The target is a serine acetyltransferase from Curtobacterium, possibly a single domain of the enzyme.

Target sequence: MEIPAHVEIGSGLQVMHRGFGVVLHPRTVIGNNVTIYHGVTIGRGDVWVPEVASALGGFVIHDDAIICAGAKIICARGSLTIGEGAIVGANAVVTKSVPAGEIWAGCPARRIGTR

Starting antibody Fv: VH: EVQLVESGGGLVQPGGSLRLSCAASGFTFEYAVIHWVRQAPGKGLEWVAYIHVYTGVTDYADSVKGRFTISADTSKNTAYLQMNSLRAEDTAVYYCSREDRDEYEPYAMDYWGQGTLVTVSS VL: DIQMTQSPSSLSASVGDRVTITCRASQAIYKFFAWYQQKPGKAPKLLIYAADKLQSGVPSRFSGSGSGTDFTLTISSLQPEDFATYYCQSNLDLPTFGQGTKVEIK

Modelled complex:
């Protein structure tokens, strides 16, 4: 599990399977009672742009969100937010913010329900 | 030393146009994010627009969307704010500012110019 | 769209006083937050970035704190040069400033 020292984490984080293969971008904020499964990646989508010129603002994983195994949360510009209580399905590729309470799955990820 | 110098302010009639310039030095302009922030007389700060110079990504406050256009010229290290269809409520001091770039921490506007006054009056 | 509400709108204080200014965001913005100082006729100056990090060259009497939606700027012992207007700002999405807090001589 690779968590940069600067990642802000709230209370009650549950890291499933000891976070094997989890990699988080440094500008990630995790709220309270978030669950993260193994193999999750949070990272830049603009890999061809020099890092110093990147338009990426950061990532916010709001309270009670569940990020299932192998999900890829990728942002090329601005901020990407996983809303309160939202669920990101296993191996989903998320490139847009997920509204609170919604369930997103697939590649590219799309809403498949509500929690 | 980082410097931002605004110019192009003045008196203009409602419905008129004006172009502001923000001349930059002391940093790599190509990689910068430049903001315009305005302050009406006796009022607080209002964000107006930004440009990510390298990517060309822009965005605007709702109050100016469709009337103002931000742009940048890397050969001159200068950002511009083209203001069209000006209104009395656009009267303000206009500042340009640079967004600090940090791998680990959220951005903030760490350097500001002196401001240029725009007055929209009959 | 994130709204920033500062409190109070103005205050009067004496040199040496401890001053506290608050800012509330309409939604959780965590560390995507900054404080600025502005003196009359001057451009704003960055004081605090990332909610609690002191900008280089800013005196240690300034400190920032906050979590989620509620943020505080503290001046531990007010100095004559600290009489100014202070603005909070969210930068999680588009930049949004608070209305400002004017700190005046009592």
């Amino acid at each position: 599990m690779e968590i940069p020292a600067h990642v802000e984490i709230g209370s009650g984080l549950q890291v499933m399977h000891r976070g094997f293969g989890v990699v988080l971008h440094p500008r990630t904020v995790i709220g309270n009672n978030v669950t993260i499964y193994h193999g999750v990646t949070i990272g830049r989508g603009d890999v061809w742009v020099p890092e110093v010129a990147s338009a990426l603002g950061g990532f916010v994983i709001h309270d009670d969100a569940i990020i299932c195994a192998g999900a890829k949360i990728i942002c090329a510009r601005g901020s990407l937010t996983i809303g309160e209580g939202a669920i990101v399905g296993a191996n989903a590729v998320v490139t847009k913010s997920v509204p609170a309470g919604e369930i997103w799955a697939g590649c590219p990820a799309r809403r498949i329900g509500t929690r | 030393e980082v410097q931002l110098v605004e110019s192009g302010g003045g008196l203009v009639q409602p419905g008129g146009s004006l172009r502001l310039s923000c001349a930059a030095s002391g940093f790599t302009f190509e990689y910068a994010v430049i903001h315009w922030v305005r302050q009406a007389p006796g009022k607080g700060l209002e964000w107006v627009a930004y440009i990510h110079v390298y990517t060309g990504v822009t965005d605007y406050a709702d109050s100016v969307k469709g009337r103002f256009t931000i742009s940048a010229d890397t050969s001159k290290n200068t950002a511009y704010l083209q203001m069209n269809s000006l209104r009395a409520e656009d009267t303000a001091v206009y500042y340009c500012s640079r967004e600090d770039r940090d791998e680990y921490e959220p951005y903030a506007m760490d350097y500001w110019g002196q401001g240029t006054l725009v007055t929209v009056s009959s | 769209d994130i709204q920033m509400t500062q409190s109070p709108s103005s205050l009067s204080a004496s040199v040496g006083d401890r001053v506290t200014i608050t800012c509330r965001a309409s939604q959780a913005i965590y560390k995507f937050f900054a404080w600025y100082q502005q003196k009359p006729g001057k451009a704003p100056k960055l004081l605090i970035y990332a909610a609690d990090k002191l900008q280089s060259g800013v005196p240690s009497r300034f400190s920032g704190s906050g979590s989620g939606t509620d943020f505080t700027l503290t001046i531990s012992s007010l100095q004559p040069e600290d009489f100014a207007t202070y603005y909070c700002q969210s930068n999680l999405d588009l930049p949004t400033f608070g209305q400002g807090t004017k700190v005046e001589i009592k």

Numbering runs sequentially along each chain. Antibody residues are labelled heavy-chain or light-chain, and all others belong to the target. The site spans the loop around Arg27, the stretch from Val49 to Leu56, and a strand surface including Val29 and Val60. All structures and binding outcomes here are computational estimates, and none has been measured.

## Round 1

Heavy-chain R101S and Y104L replace an arginine that hydrogen-bonds to the Ser54 backbone and a tyrosine lying against His6 and Pro26. Predicted affinity is far lower, so the start remains the working design. The variant has no reliable pose, and either shortened side chain could be responsible.

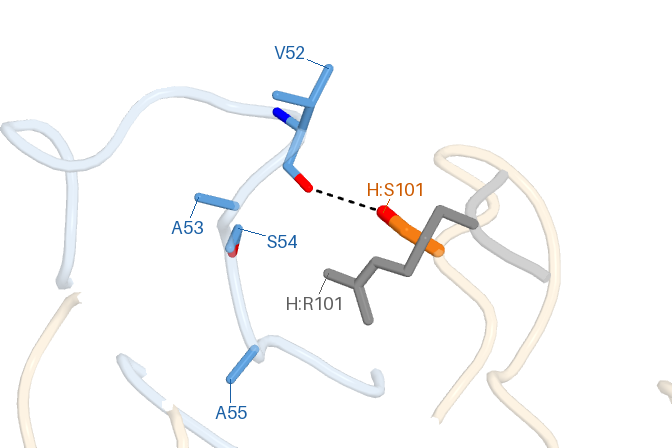
Heavy-chain R101S near Val52 to Ala55, with the old side chain gray, the new one orange and the target blue. Here and below, any dashes link polar atoms that lie close in one sampled model; the discussion ignores those that don't recur across predictions.

## Round 2

Heavy-chain Y31F removes the hydroxyl from a ring touching Val52 and Ala53, while R101K changes the Ser54 backbone's partner. The pair ranks higher and becomes the working design. Both new residues keep those contacts, and heavy-chain Val57 now reaches Ala55. Phenylalanine may suit this nonpolar patch, but neither swap can be credited alone.

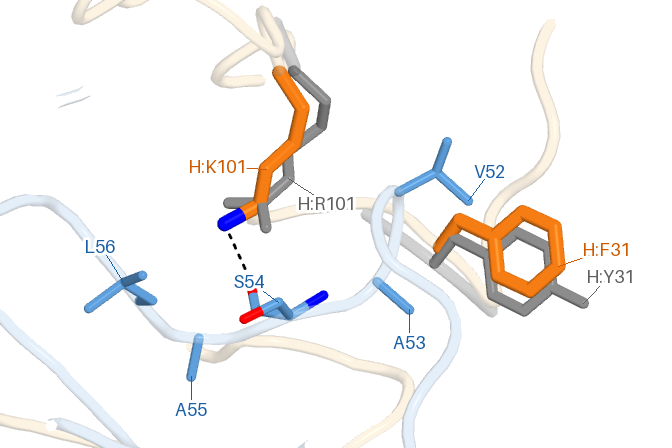
Heavy-chain R101K and Y31F beside Val52 to Leu56.

## Round 3

Light-chain A51K lengthens a residue with no steady target contact. The predicted effect is strongly positive, and the swap is kept. The lysine forms a salt bridge with Glu8, and light-chain Asp93 gains a hydrogen bond to Ser79. The likely benefit is pairing with a carboxylate that alanine cannot reach.

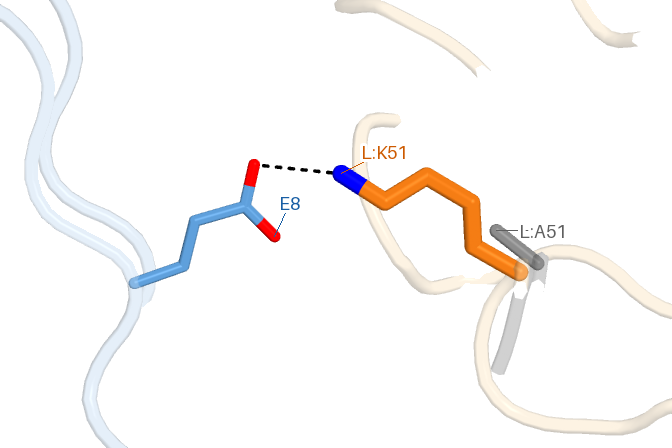
Light-chain A51K and Glu8.

## Round 4

Light-chain K31A trims a lysine that bonds to the His6 backbone and rests on Val29, and D93S shortens Ser79's new partner. This variant ranks far lower and is dropped. No dependable pose emerges, which suggests that at least one of these residues helps seat the light chain.

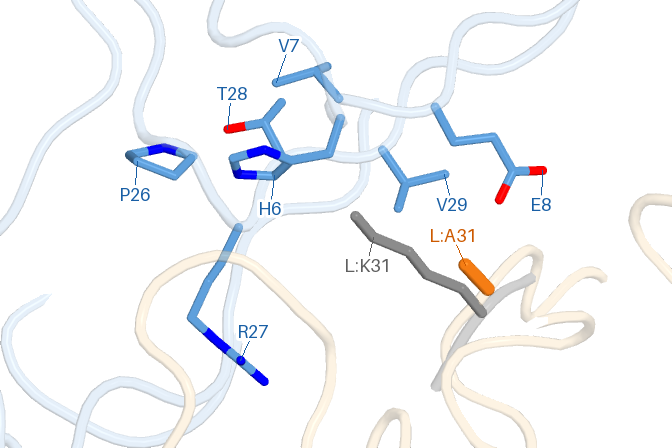
Light-chain K31A near His6, Glu8 and Pro26 to Val29.

## Round 5

Light-chain Y30F alters a tyrosine that covers Val29, Val60 and His62 and hydrogen-bonds to the last. With it, L92M replaces a leucine touching Val60 and bonding through its backbone to Ser79. Predicted affinity is much lower, and both are discarded.

The ring still packs but loses its hydrogen bond, and methionine keeps the backbone bond but leaves Val60. The bond from light-chain Asp93 to Ser79 also goes. Either the missing hydroxyl or the looser packing could explain the drop.

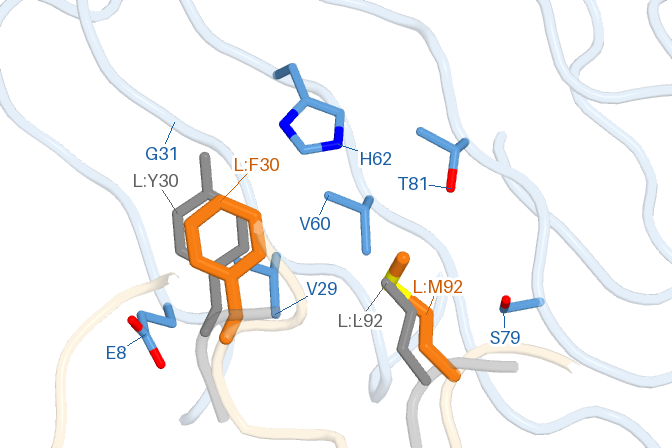
Light-chain Y30F and L92M around Val29, Val60, His62 and Ser79.

## Round 6

Light-chain N91T changes a residue with no consistent hold on the target. The ranking is about level, so the working design stands. Threonine makes no steady contact either. Elsewhere, heavy-chain Lys101 gains a bond to the Leu56 backbone, while light-chain Leu92 loses its bond to Ser79.

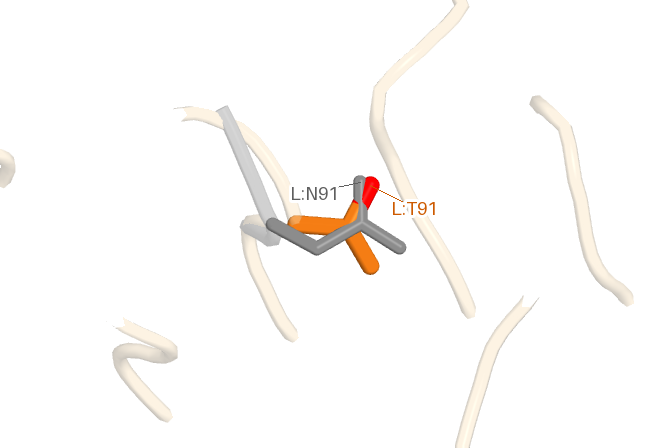
Light-chain N91T, with no target residue close enough to draw.

## Round 7

Heavy-chain Y54A removes a ring from Val49, Pro50 and Ala53, and light-chain F32P takes another from Gly58 and Val60. The predicted effect is strongly negative, and neither is retained. The complex cannot be placed with confidence. Stripping two hydrophobic contacts is a plausible cause, and proline may also distort its loop.

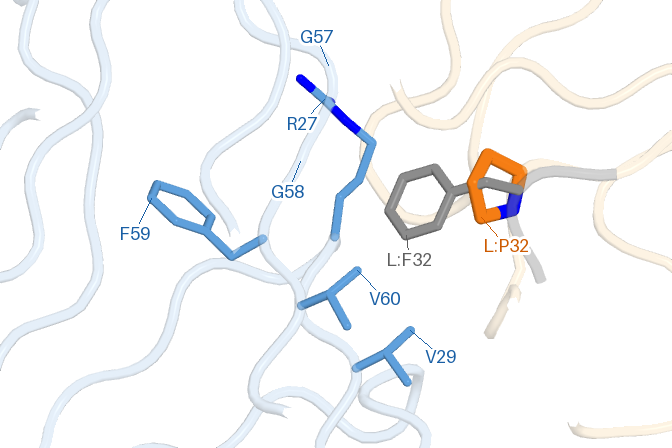
Light-chain F32P laid onto the earlier design's pose, near Val29, Gly58 and Val60.

## Round 8

Heavy-chain V33A and Y107T shrink two residues without steady target contacts, although the tyrosine touched Arg27 and Leu56 in the starting design. Predicted affinity is higher, and both enter the working design. Neither new residue engages the target steadily, but heavy-chain Lys101 picks up a bond to the Leu56 backbone. That bond also appeared in round 6 without benefit, so the contacts leave this gain unexplained.

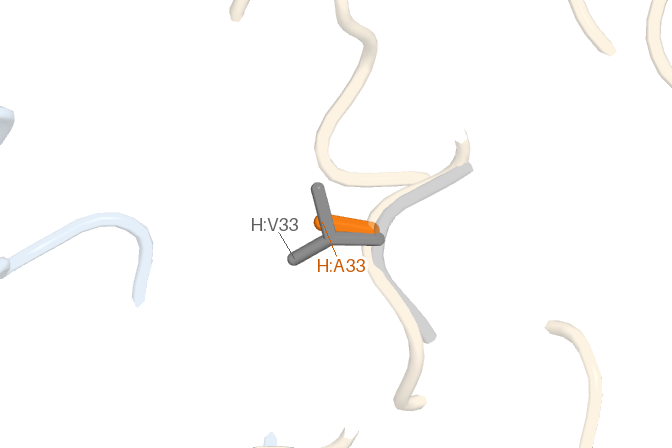
Heavy-chain V33A, with no target residue near enough to show.

## Round 9

Heavy-chain F31L replaces the ring on Val52, and E103R reverses the charge of a residue that lies against Glu51 and bonds through its backbone to Arg27. Predicted affinity hardly moves, and the pair is set aside. Arginine keeps those contacts and adds a salt bridge to Glu51, while leucine only grazes Val52 and Ala53. An exposed salt bridge may gain little over contact with water.

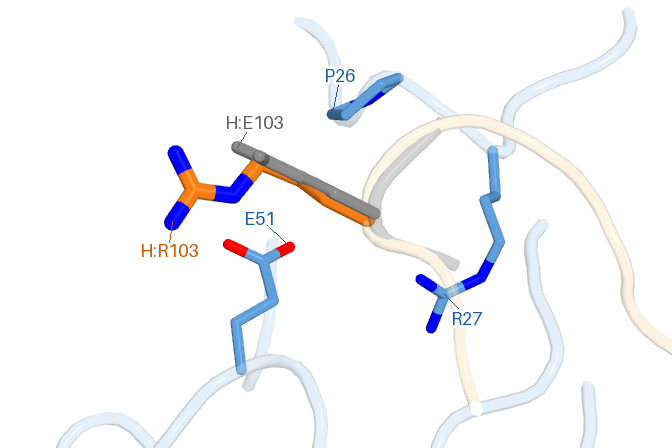
Heavy-chain E103R beside Pro26, Arg27 and Glu51.

## Round 10

Heavy-chain H52Y enlarges a ring resting on Ala55. The variant ranks about the same, so histidine stays. Tyrosine reaches Ser54 as well, suggesting spare room here but little reward for filling it.

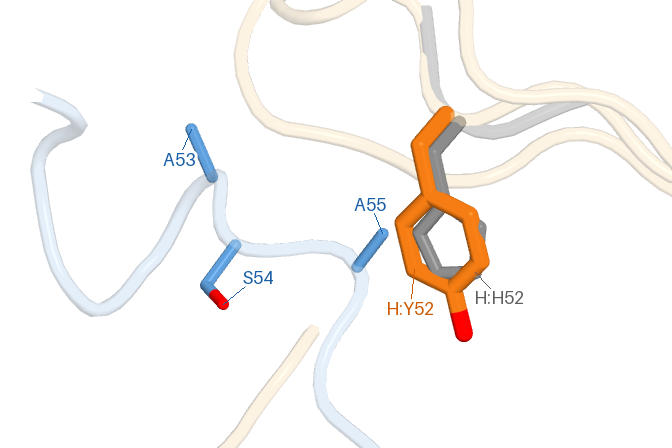
Heavy-chain H52Y next to Ala53, Ser54 and Ala55.

## Round 11

Light-chain F32Y adds a hydroxyl to the ring on Gly58 and Val60. L92I reshapes the leucine that packs against Val60 and Ser79 and makes a backbone bond to the latter. The predicted effect is negative, leaving the working design as it is.

Tyrosine adds Val29 packing and bonds to the Arg27 and Phe59 backbones, while isoleucine keeps its other contacts but stops packing against Ser79. Burying the hydroxyl may cost more than its bonds repay, or isoleucine may fit less well.

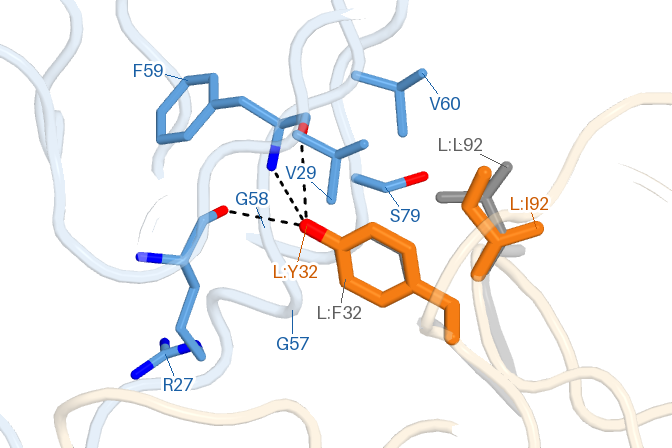
Light-chain F32Y and L92I among Arg27, Val29, Phe59, Val60 and Ser79.

## Round 12

Heavy-chain F31V shrinks the Val52 contact, and D102Q changes a residue whose backbone bonds to Arg27. With predicted affinity essentially unchanged, neither is adopted. Valine touches Val52 and Ala53, while glutamine has no steady partner. Heavy-chain Tyr104 now makes a backbone bond to Arg27, so the loop seems able to compensate.

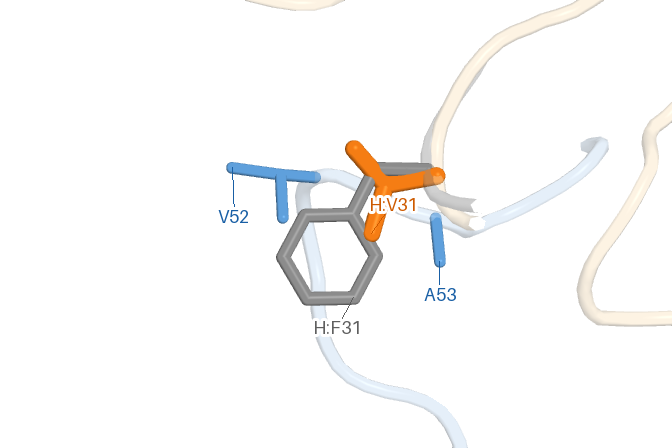
Heavy-chain F31V against Val52 and Ala53.

## Round 13

Heavy-chain Y54V replaces the ring over Val49, Pro50 and Ala53, and T55I alters its neighbour on Val49. The pair ranks lower and is not kept. Isoleucine touches Val49 and Ala55, but valine merely brushes Ala53. Valine is probably too short to cover the patch, though its effect is not isolated.

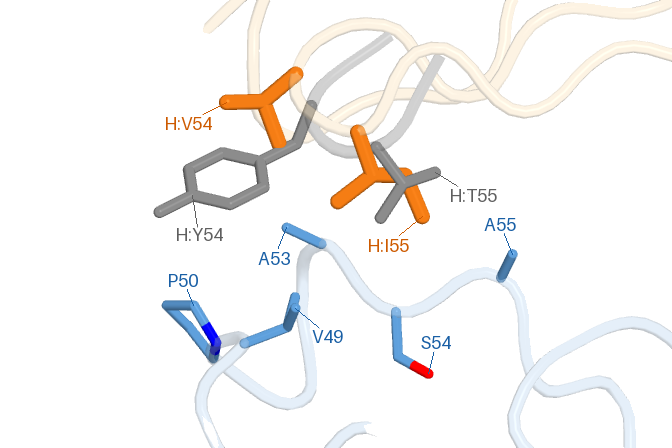
Heavy-chain T55I and Y54V along Val49, Pro50, Ala53 and Ala55.

## Round 14

Heavy-chain F31L again replaces the ring on Val52, now with T58S at a residue whose backbone bonds to Arg77. The predicted effect is neutral, and the working design holds. Leucine makes only glancing contact, and serine preserves the bond, as expected for a main-chain interaction.

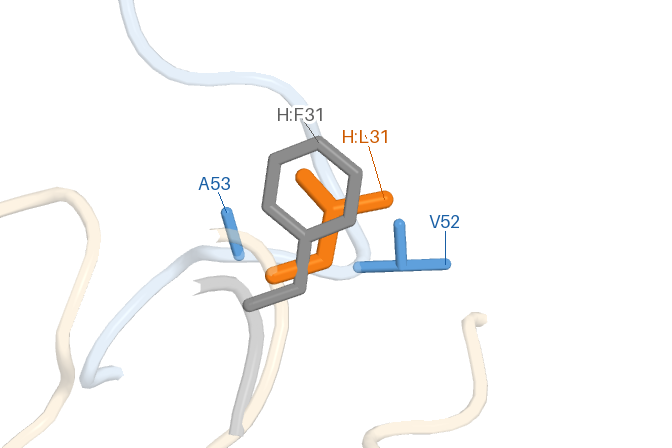
Heavy-chain F31L near Val52 and Ala53.

## Round 15

Heavy-chain K101P removes a lysine that touches Val52 and bonds to the Leu56 backbone, but also sits near the like-charged Arg27. The ranking barely shifts, and lysine is retained. Proline only skims Val52 and Ser54, so relief from repulsion may offset the lost contacts. This tolerance makes heavy-chain Y104L the likelier culprit in round 1, although serine need not behave like proline.

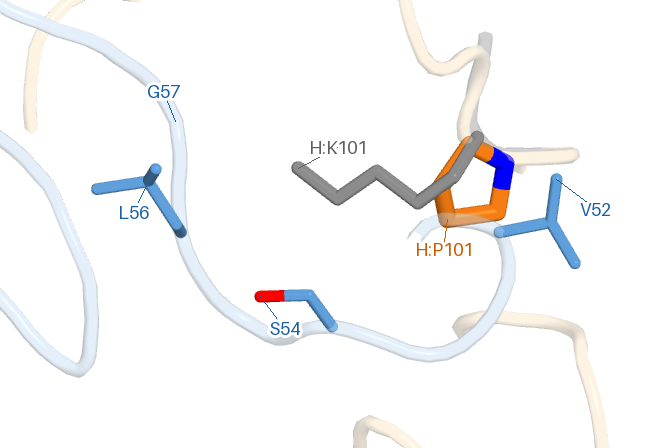
Heavy-chain K101P near Val52, Ser54, Leu56 and Gly57.

## Round 16

Heavy-chain Y54L changes the ring on Val49, Pro50 and Ala53, and V57I extends a residue touching Ala55 and Arg77. Predicted affinity is similar, and the swaps are not carried forward. Isoleucine keeps both contacts, and leucine holds Pro50 and Ala53. Set beside the alanine and valine variants, this suggests that reach matters more here than aromaticity.

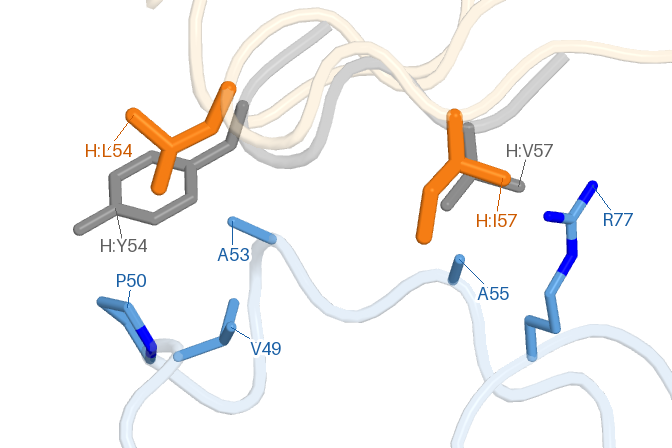
Heavy-chain Y54L and V57I with Val49, Pro50, Ala53, Ala55 and Arg77.

## What the target wants

The best design is the one from round 8, carrying heavy-chain Y31F, V33A, R101K and Y107T with light-chain A51K. It ranks far higher than the start, and its interface is predicted with confidence.

Final sequence: VH: EVQLVESGGGLVQPGGSLRLSCAASGFTFEFAAIHWVRQAPGKGLEWVAYIHVYTGVTDYADSVKGRFTISADTSKNTAYLQMNSLRAEDTAVYYCSREDKDEYEPTAMDYWGQGTLVTVSS VL: DIQMTQSPSSLSASVGDRVTITCRASQAIYKFFAWYQQKPGKAPKLLIYAKDKLQSGVPSRFSGSGSGTDFTLTISSLQPEDFATYYCQSNLDLPTFGQGTKVEIK

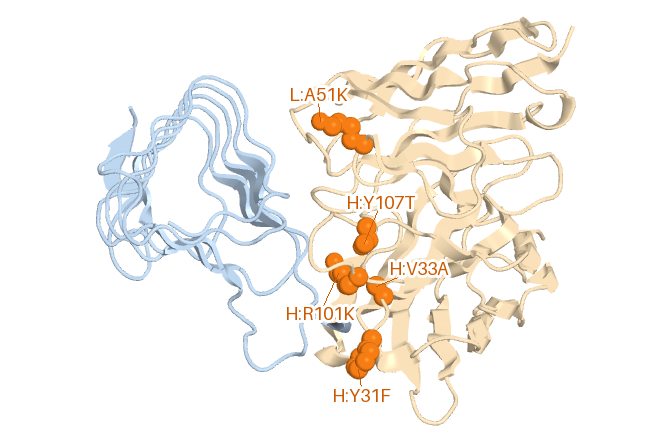
The final complex, with the target pale blue, the binder pale orange and side chains that differ from the start as orange spheres.

The predictions most clearly favor a positive side chain at light-chain 51, facing Glu8. They also favor keeping light-chain Tyr30, Phe32 and Leu92 over the Val29 and Val60 surface, flanked by light-chain Lys31 and Asp93 bonding to His6 and Ser79. That evidence comes from paired swaps, but even conservative pairs there rank lower.

Heavy-chain 54 appears to need a large hydrophobic residue over Pro50 and Ala53, and heavy-chain Tyr104 is best left against His6 and Pro26. Smaller residues at heavy-chain 33 and 107 are favored together, while heavy-chain 31, 52 and 101 allow some variety. The predictions argue against cutting back the main packing residues, and against assuming that an added hydrogen bond or salt bridge will always help.